# Editing a minibinder against a DUF943 family protein

The starting design was a 63-residue helical minibinder, modelled against a DUF943 family protein from Enterobacteriaceae. All structures and binding outcomes described here were computed, and none was measured.

Target sequence: MKNKFPVMLLCLFMIGAIYNFWTLRPVSILYVYSDGYGIVNLVVDHMPLTDRGKIGWYLAHREYIQSTYPLFPEIRHRYYVTNVGEGFTNQENSPHEDLRCFPAIDSKKNCVIKDYFLIVDENVNENTRFYVSDGEVEYQMMSEHKLEFIPRPEALQE

Starting design: MTKEERKKAAKFINEAIDELEAQGDHYDKYQDLPEFVDSPAFQEYAKRKGGEEILKLVKKLLA

Predicted starting complex, target first:
Amino acid sequence: MKNKFPVMLLCLFMIGAIYNFWTLRPVSILYVYSDGYGIVNLVVDHMPLTDRGKIGWYLAHREYIQSTYPLFPEIRHRYYVTNVGEGFTNQENSPHEDLRCFPAIDSKKNCVIKDYFLIVDENVNENTRFYVSDGEVEYQMMSEHKLEFIPRPEALQE
Amino acid sequence: MTKEERKKAAKFINEAIDELEAQGDHYDKYQDLPEFVDSPAFQEYAKRKGGEEILKLVKKLLA
Repeated sequence: MKNKFPVMLLCLFMIGAIYNFWTLRPVSILYVYSDGYGIVNLVVDHMPLTDRGKIGWYLAHREYIQSTYPLFPEIRHRYYVTNVGEGFTNQENSPHEDLRCFPAIDSKKNCVIKDYFLIVDENVNENTRFYVSDGEVEYQMMSEHKLEFIPRPEALQE
Repeated sequence: MTKEERKKAAKFINEAIDELEAQGDHYDKYQDLPEFVDSPAFQEYAKRKGGEEILKLVKKLLA
């Protein structure tokens, strides 16, 4: 009976290891919509839990994303990173949810629940801006290695 | 479309996004730029600020 203690510790270690591999696994881009002008929607299966992790993911993939889905250089570029959640859905199966739908998907289930992990605002001659927490928190990239939190002044709520 | 016309149309669009968002018409509710440009909010803004000529340039840019 008492020799089950080492087995219990091994199981806890294995559960912890599996949890780490699962939560740290590479992000999968499941679908991309680009209008070819200024908007790209990326539907992903998960994101890092931290703001720095989400921003770091974009920065690590920026060149790939921008080269694969080119936009007009003169227009502001807005990248929406959206959570697939439980999978693609529709109004019938998610009647009380705010949905983002993609008509180009040839399926009755062509929508995701509107849940933005990250919004990126790229514009010529401006610092890149990052919005997290469904757009409520803003960061600005001041340099390659320096992010600045941008507080939301009361006067800008209008 | 000339390079200058592209810049003018693009600048107008970028300014419209900022001004309409400040008025509460948040840009993220639109699926893409053509939908935004066709919206009543953008059309009214464009008539107020630029009239028919800028709307022609914007539509030409997005063609």

The binder's first helix lay along the target loop running from F72 to R76, with binder D18 and E21 forming salt bridges to target R76 and R78. The binder loop from Y27 to D32 crossed the target's strands near Y33, Y80 and R100. Binder L33 and P34 in helix 2, and L61 and L62 in helix 4, covered a hydrophobic patch formed by target Y37, F72 and I75.

Each variant was made from the current lead, initially the starting design, and compared with it. Edits came in pairs, so the part played by either one is an inference.

## A10M + Q31W

A10M + Q31W ranked far lower than the starting design. Binder A10 had sat against target E74 and I75, while Q31 made backbone-mediated hydrogen bonds with target R100 and C101. Both replacements added bulk, and methionine may have crowded the space beneath helix 1, but no reliable pose emerged to show this.

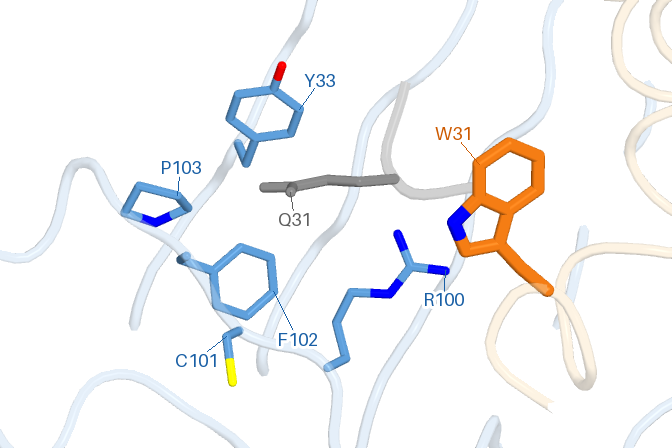
Q31W overlaid on the lead's pose near target Y33, R100 and C101, with the old side chain gray, the new one orange and target residues blue. Here and below, any dashes link polar atoms that lie close in one sampled model; only those that persist from model to model count as bonds in the text.

## N14D + Q31R

The pair N14D + Q31R was predicted to be severely damaging, and its placement was uncertain. Binder N14 had hydrogen-bonded to the backbone of target E74 and R76. Aspartate lacks the amide's hydrogen-bond donor, while arginine at binder position 31 would bring positive charge toward target R100.

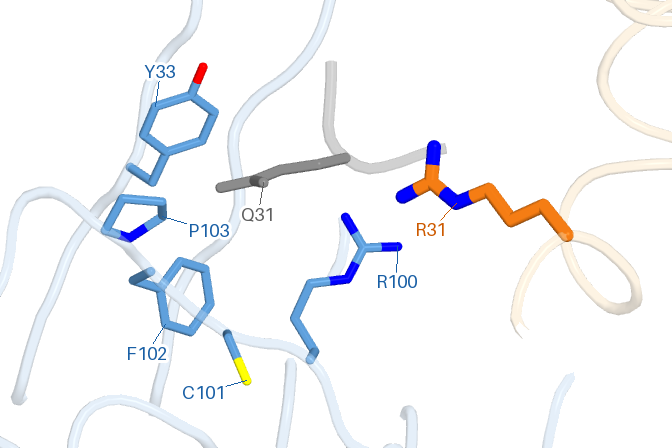
Q31R overlaid on the lead's pose near target Y33, R100 and C101.

## I17M + P34L

With I17M + P34L, the design ranked much lower and had no dependable pose. Binder I17 only grazed target R76, whereas P34 rested on target Y37. Proline restricts the backbone and suits the first turn of a helix, so its removal may have loosened helix 2.

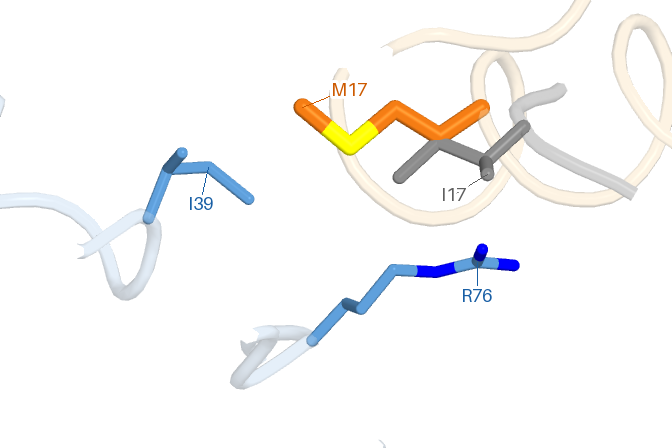
I17M beside target I39 and R76.

## Q23N + L33R

Q23N + L33R also fell far below the current lead. Binder Q23 had no lasting contact with the target, but L33 nestled against target Y37 and I75. A charged arginine on that hydrophobic patch seems the likelier problem, although the variant could not be placed with confidence.

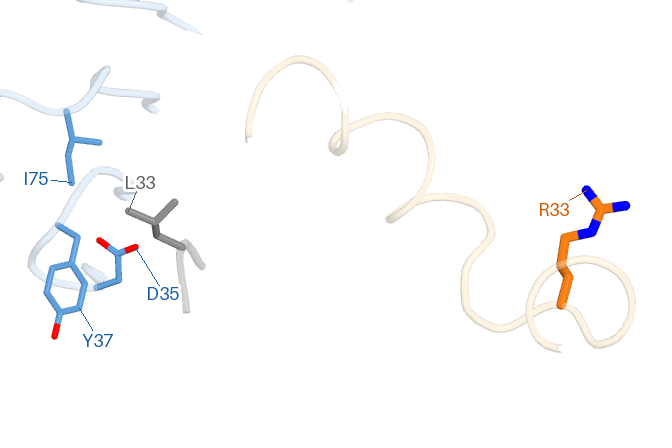
L33R overlaid on the lead's pose near target D35, Y37 and I75.

## D18N + Q31W

D18N + Q31W ranked higher and became the current lead. Binder N18 replaced the salt bridge to target R76 with a hydrogen bond, and nearby binder E21 took up the ionic pairing with that arginine. Binder W31 traded glutamine's hydrogen bonds for packing against target Y33 and R100. The surrounding loop adjusted, with binder Y27 leaving target I39 and forming a backbone hydrogen bond to target R78.

Tryptophan could therefore be accommodated at position 31, which casts suspicion on A10M in the first variant.

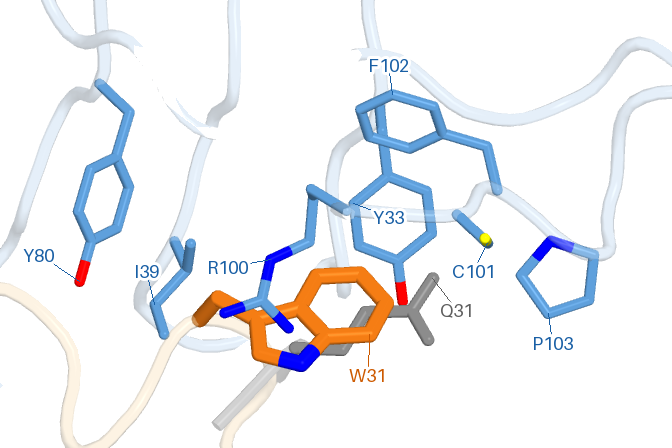
Q31W among target Y33, R100, C101 and P103.

## N14V + D32K

A steep drop in rank followed N14V + D32K. Valine could not reproduce the side-chain hydrogen bonds from binder N14 to the target backbone. Lysine at binder position 32 might have relieved repulsion from target D35, but it replaced a residue hydrogen-bonded to target Y33. The model gave no trustworthy pose in which to weigh these effects.

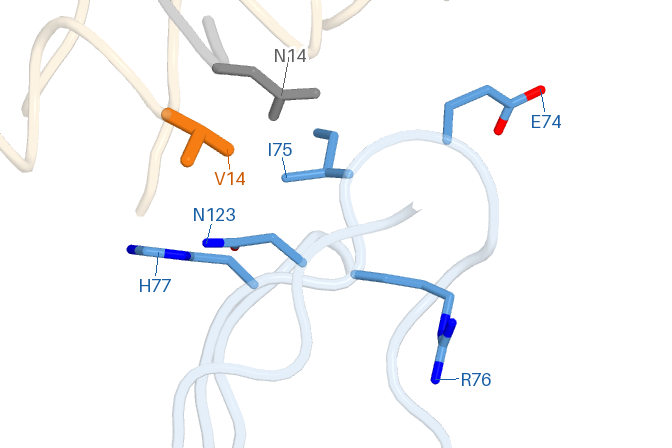
N14V beside target E74, I75, R76 and N123.

## E21K + D28E

E21K + D28E was predicted to be highly damaging, leaving the binding mode unresolved. Binder E21 had bridged target R76 and R78, so lysine would turn attraction into repulsion. D28E kept the charge that paired with target K114, but lengthened a side chain fitted against target Y116.

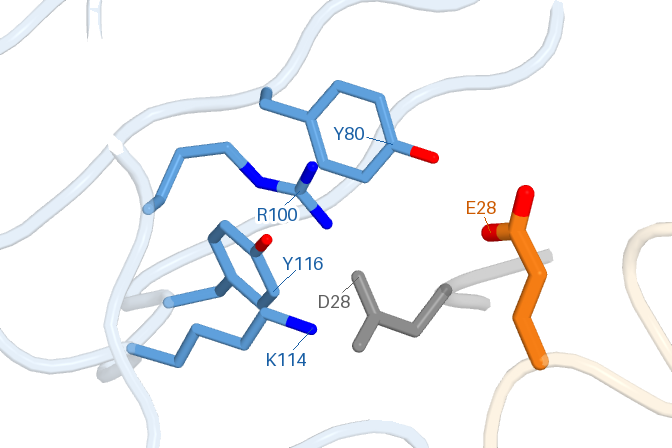
D28E overlaid on the lead's pose near target R100, K114 and Y116.

## L61S + L62S

The double serine variant L61S + L62S ranked far lower and lacked a credible pose. The binder's two leucines had covered target F72 and Y37, respectively. Small, polar serines would probably leave both rings exposed and might also weaken helix 4.

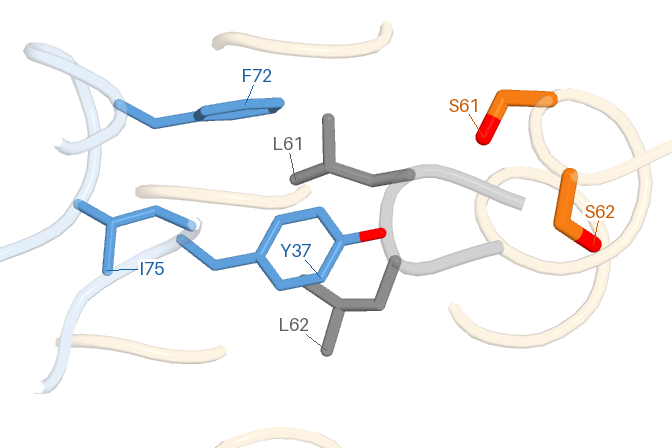
L61S and L62S overlaid on the lead's pose near target Y37, F72 and I75.

## R6F + L33I

For R6F + L33I, the predicted effect was again very damaging, with no settled placement. Binder R6 had leaned on target F72 and paired with target E74, a salt bridge that phenylalanine cannot make. Isoleucine kept binder position 33 hydrophobic, but branches closer to the backbone and may have fitted poorly among target Y37, I39 and I75.

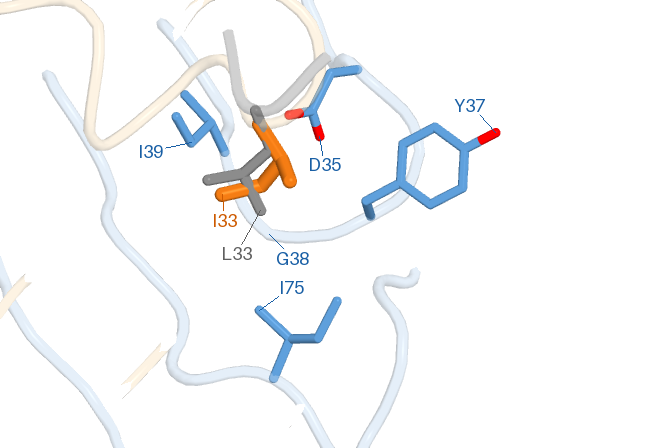
L33I overlaid on the lead's pose near target Y37, I39 and I75.

## E21D + L62F

E21D + L62F ranked far beneath the current lead despite conserving charge and hydrophobicity. Aspartate shortened the binder's reach toward target R76 and R78, and phenylalanine enlarged the side chain resting on target Y37. With the pose uncertain, neither explanation could be checked.

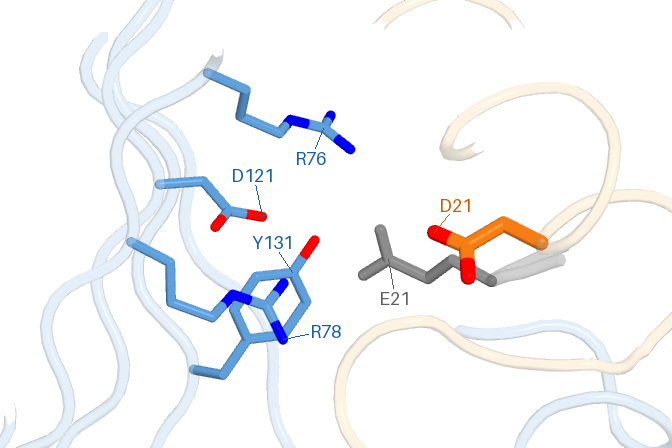
E21D near target R76, R78 and D121.

## K7E + P34I

The combination K7E + P34I was predicted to be strongly damaging and yielded no convincing complex. Binder K7 had only brushed target E74, but glutamate would put like charges close together. Isoleucine, like leucine earlier, removed the binder's rigid proline from its place against target Y37.

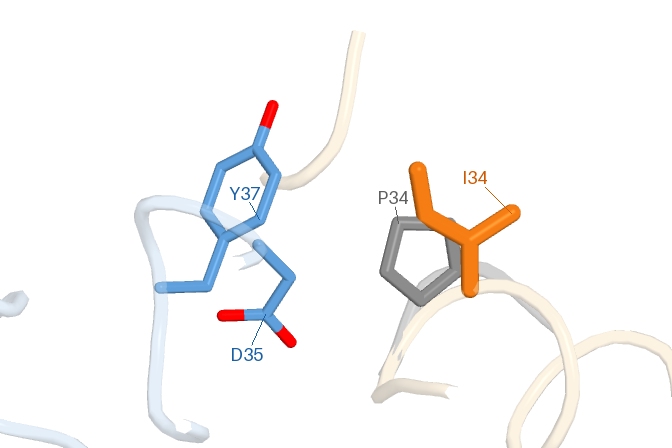
P34I overlaid on the lead's pose near target D35 and Y37.

## N18Y + Y30N

N18Y + Y30N ranked much lower. Binder N18 had hydrogen-bonded to target R76, and in this lead binder Y30 lay against target I39 and R78. The edits put a bulky ring at a compact polar contact and removed one from a packing site. Either might explain why no reliable pose was found.

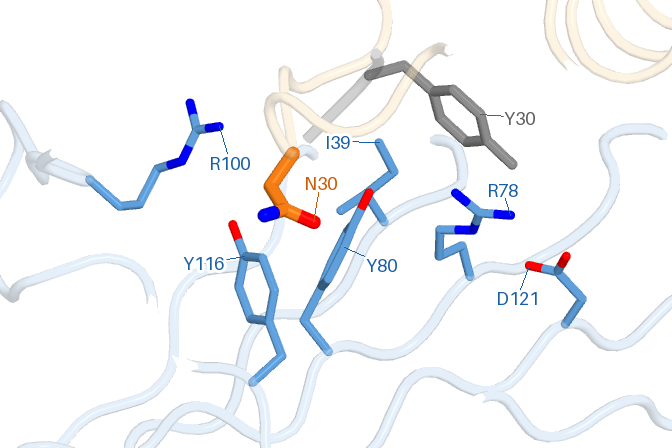
Y30N overlaid on the lead's pose near target I39, R78 and Y80.

## Y27L + A63W

Introducing Y27L + A63W sent the design far down the ranking, with its position on the target unclear. In this lead, binder Y27 reached target I119, D134 and G135, a span that leucine might not cover. Binder A63 had contacted target Y37 through a backbone hydrogen bond, offering no obvious role for a large tryptophan.

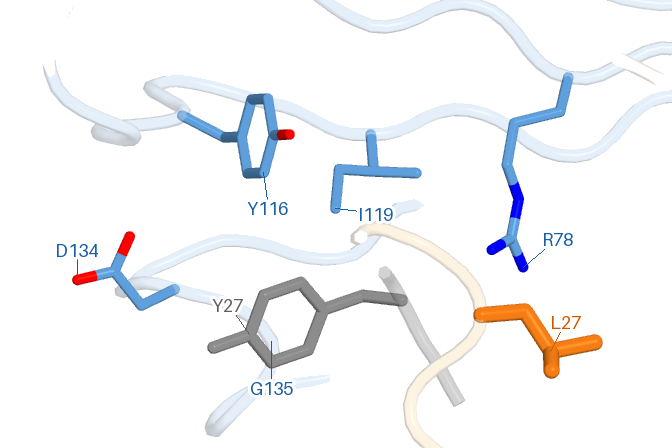
Y27L overlaid on the lead's pose near target R78, I119 and D134.

## W31Q + D32S

W31Q + D32S was predicted to be advantageous and became the current lead. The restored binder Q31 still touched target R100, though it lost tryptophan's packing on target Y33. Binder S32 gave up a hydrogen bond to that tyrosine and settled against target D35, plausibly helping by removing a clash of negative charges.

Elsewhere, binder Y27 returned to target I39 and R78, binder N14 gained a hydrogen bond to target N123, and binder E21 lost its bridge to target R76. The design kept D18N and D32S, and evidently did not need tryptophan at position 31.

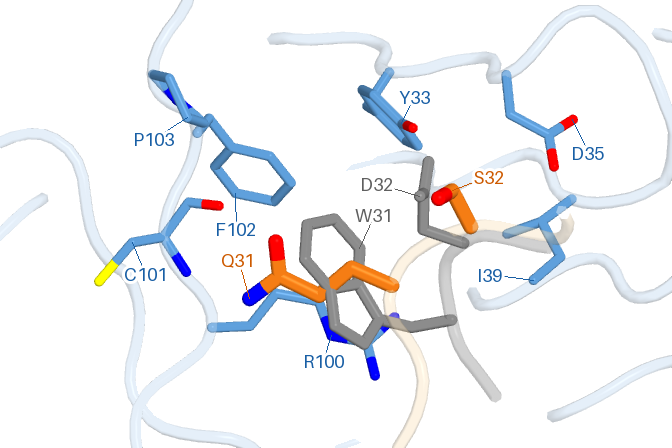
W31Q and D32S near target Y33, D35 and R100.

## I17L + E35D

I17L + E35D ranked higher still, and both edits were carried forward. Binder L17 lay against target R76, as isoleucine had, and binder position 35 made no persistent target contact before or after. These contacts do not explain the gain.

Leucine favors helices more than isoleucine does, so it may have subtly adjusted helix 1. Binder I13 now met target I75, binder E21 regained target R76, and binder D28 added a backbone hydrogen bond with target K114. However, binder R6 and Q31 lost their packing on target F72 and R100, respectively.

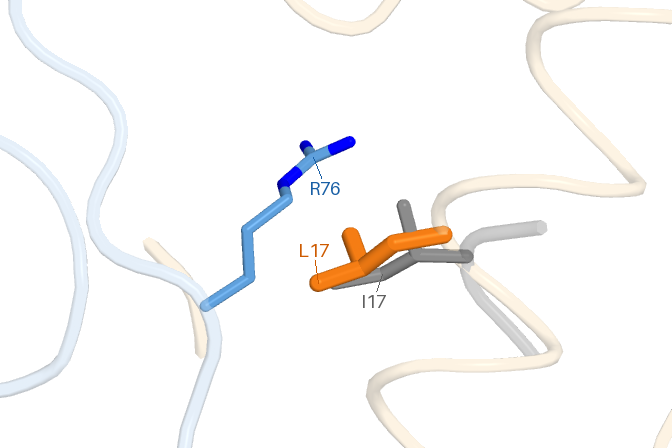
I17L beside target R76.

## L17Y + E21D

The variant L17Y + E21D ranked far lower. Binder Y17 still rested on target R76, and binder D21 kept both salt bridges, although it now lay near the like-charged target D121. Binder I13 lost target I75, and binder Y27 lost its packing on target I39 and R78. The larger ring and shorter acid may have disturbed the fit around contacts that themselves survived.

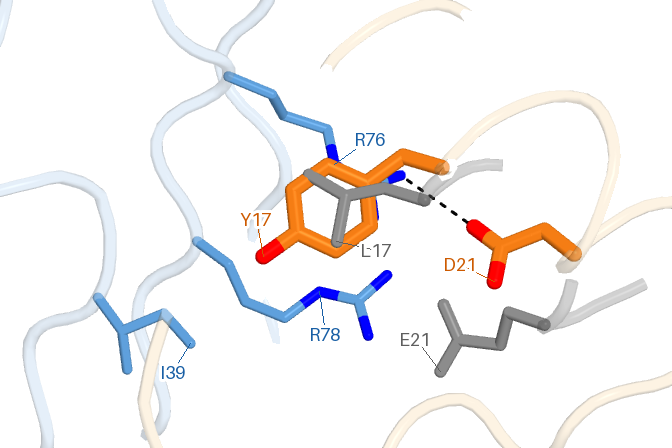
L17Y and E21D near target I39, R76 and R78.

## Y27I + L62Y

Y27I + L62Y was predicted to be very damaging. The binder shifted, and its I27 lay against target R78, I119 and Y131, without tyrosine's contact to target I39. Binder Y62 stayed on target Y37 but lost the backbone hydrogen bond. Links from binder I13 to target I75 and from binder N18 to target R76 also disappeared, suggesting that the new contacts came at the expense of helix 1.

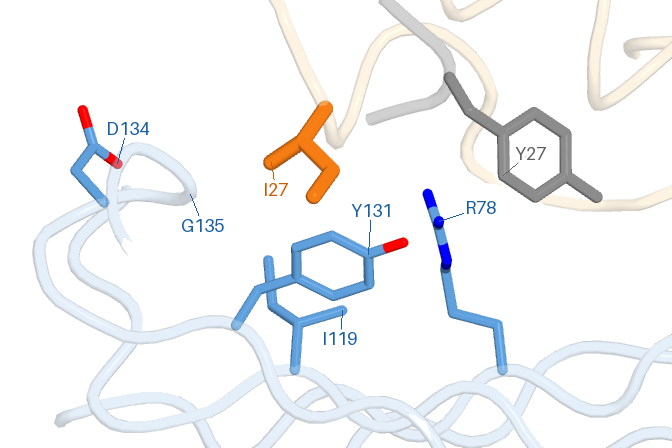
Y27I near target R78, I119 and Y131, with the old binder overlaid on the new pose.

## N14Q + Y27R

N14Q + Y27R ranked far below the current lead and could not be positioned reliably. Glutamine kept the amide of binder N14, but its extra length may have spoiled the hydrogen bonds to the target backbone. Arginine at binder position 27 would replace an aromatic ring with a positive charge beside target R78.

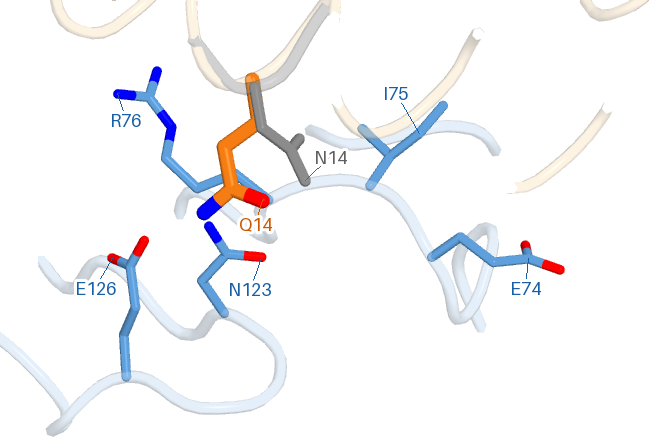
N14Q overlaid on the lead's pose near target E74, I75 and R76.

## What this target wants from a binder

The best design overall carried I17L + D18N + D32S + E35D. It ranked far higher than the starting design, with a confidently predicted interface.

Final design: MTKEERKKAAKFINEALNELEAQGDHYDKYQSLPDFVDSPAFQEYAKRKGGEEILKLVKKLLA

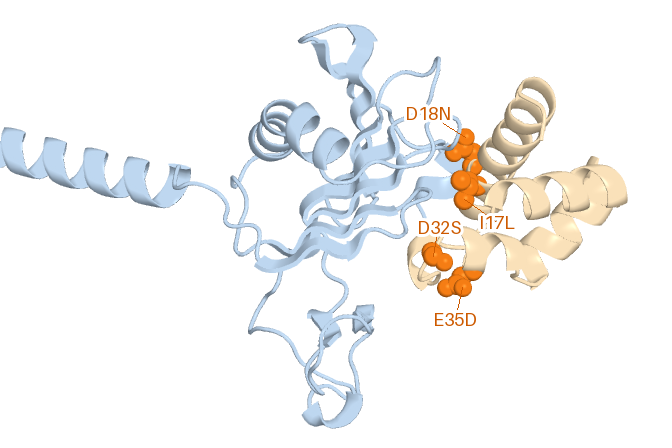
The final complex, with the target pale blue, the binder pale orange and side chains that differ from the start as orange spheres.

Along the binder's first helix, the predictions favored a small residue at position 10, asparagine at 14 to hydrogen-bond with the target backbone, and glutamate at 21 to pair with target R76 and R78. The best design also met target R76 with leucine at 17 and a neutral amide at 18, and target E74 with arginine at 6.

In the binder's loop, they favored tyrosine at 27 against target I39 and R78, aspartate at 28 near target K114 and Y116, and neutral serine at 32 beside target D35. Position 31 accepted either glutamine or tryptophan. The target's hydrophobic patch at Y37, F72 and I75 was best served by binder leucines at 33, 61 and 62, together with proline at 34.

The predictions argued against positive charge facing the target's arginines, polar residues on its hydrophobic patch, and aromatic rings at binder positions 17, 18 and 62. Even conservative edits such as N14Q, E21D and L33I appeared only in much lower-ranked variants, suggesting that length and shape mattered alongside chemistry. Because every edit had a partner, these preferences remain inferences about individual positions.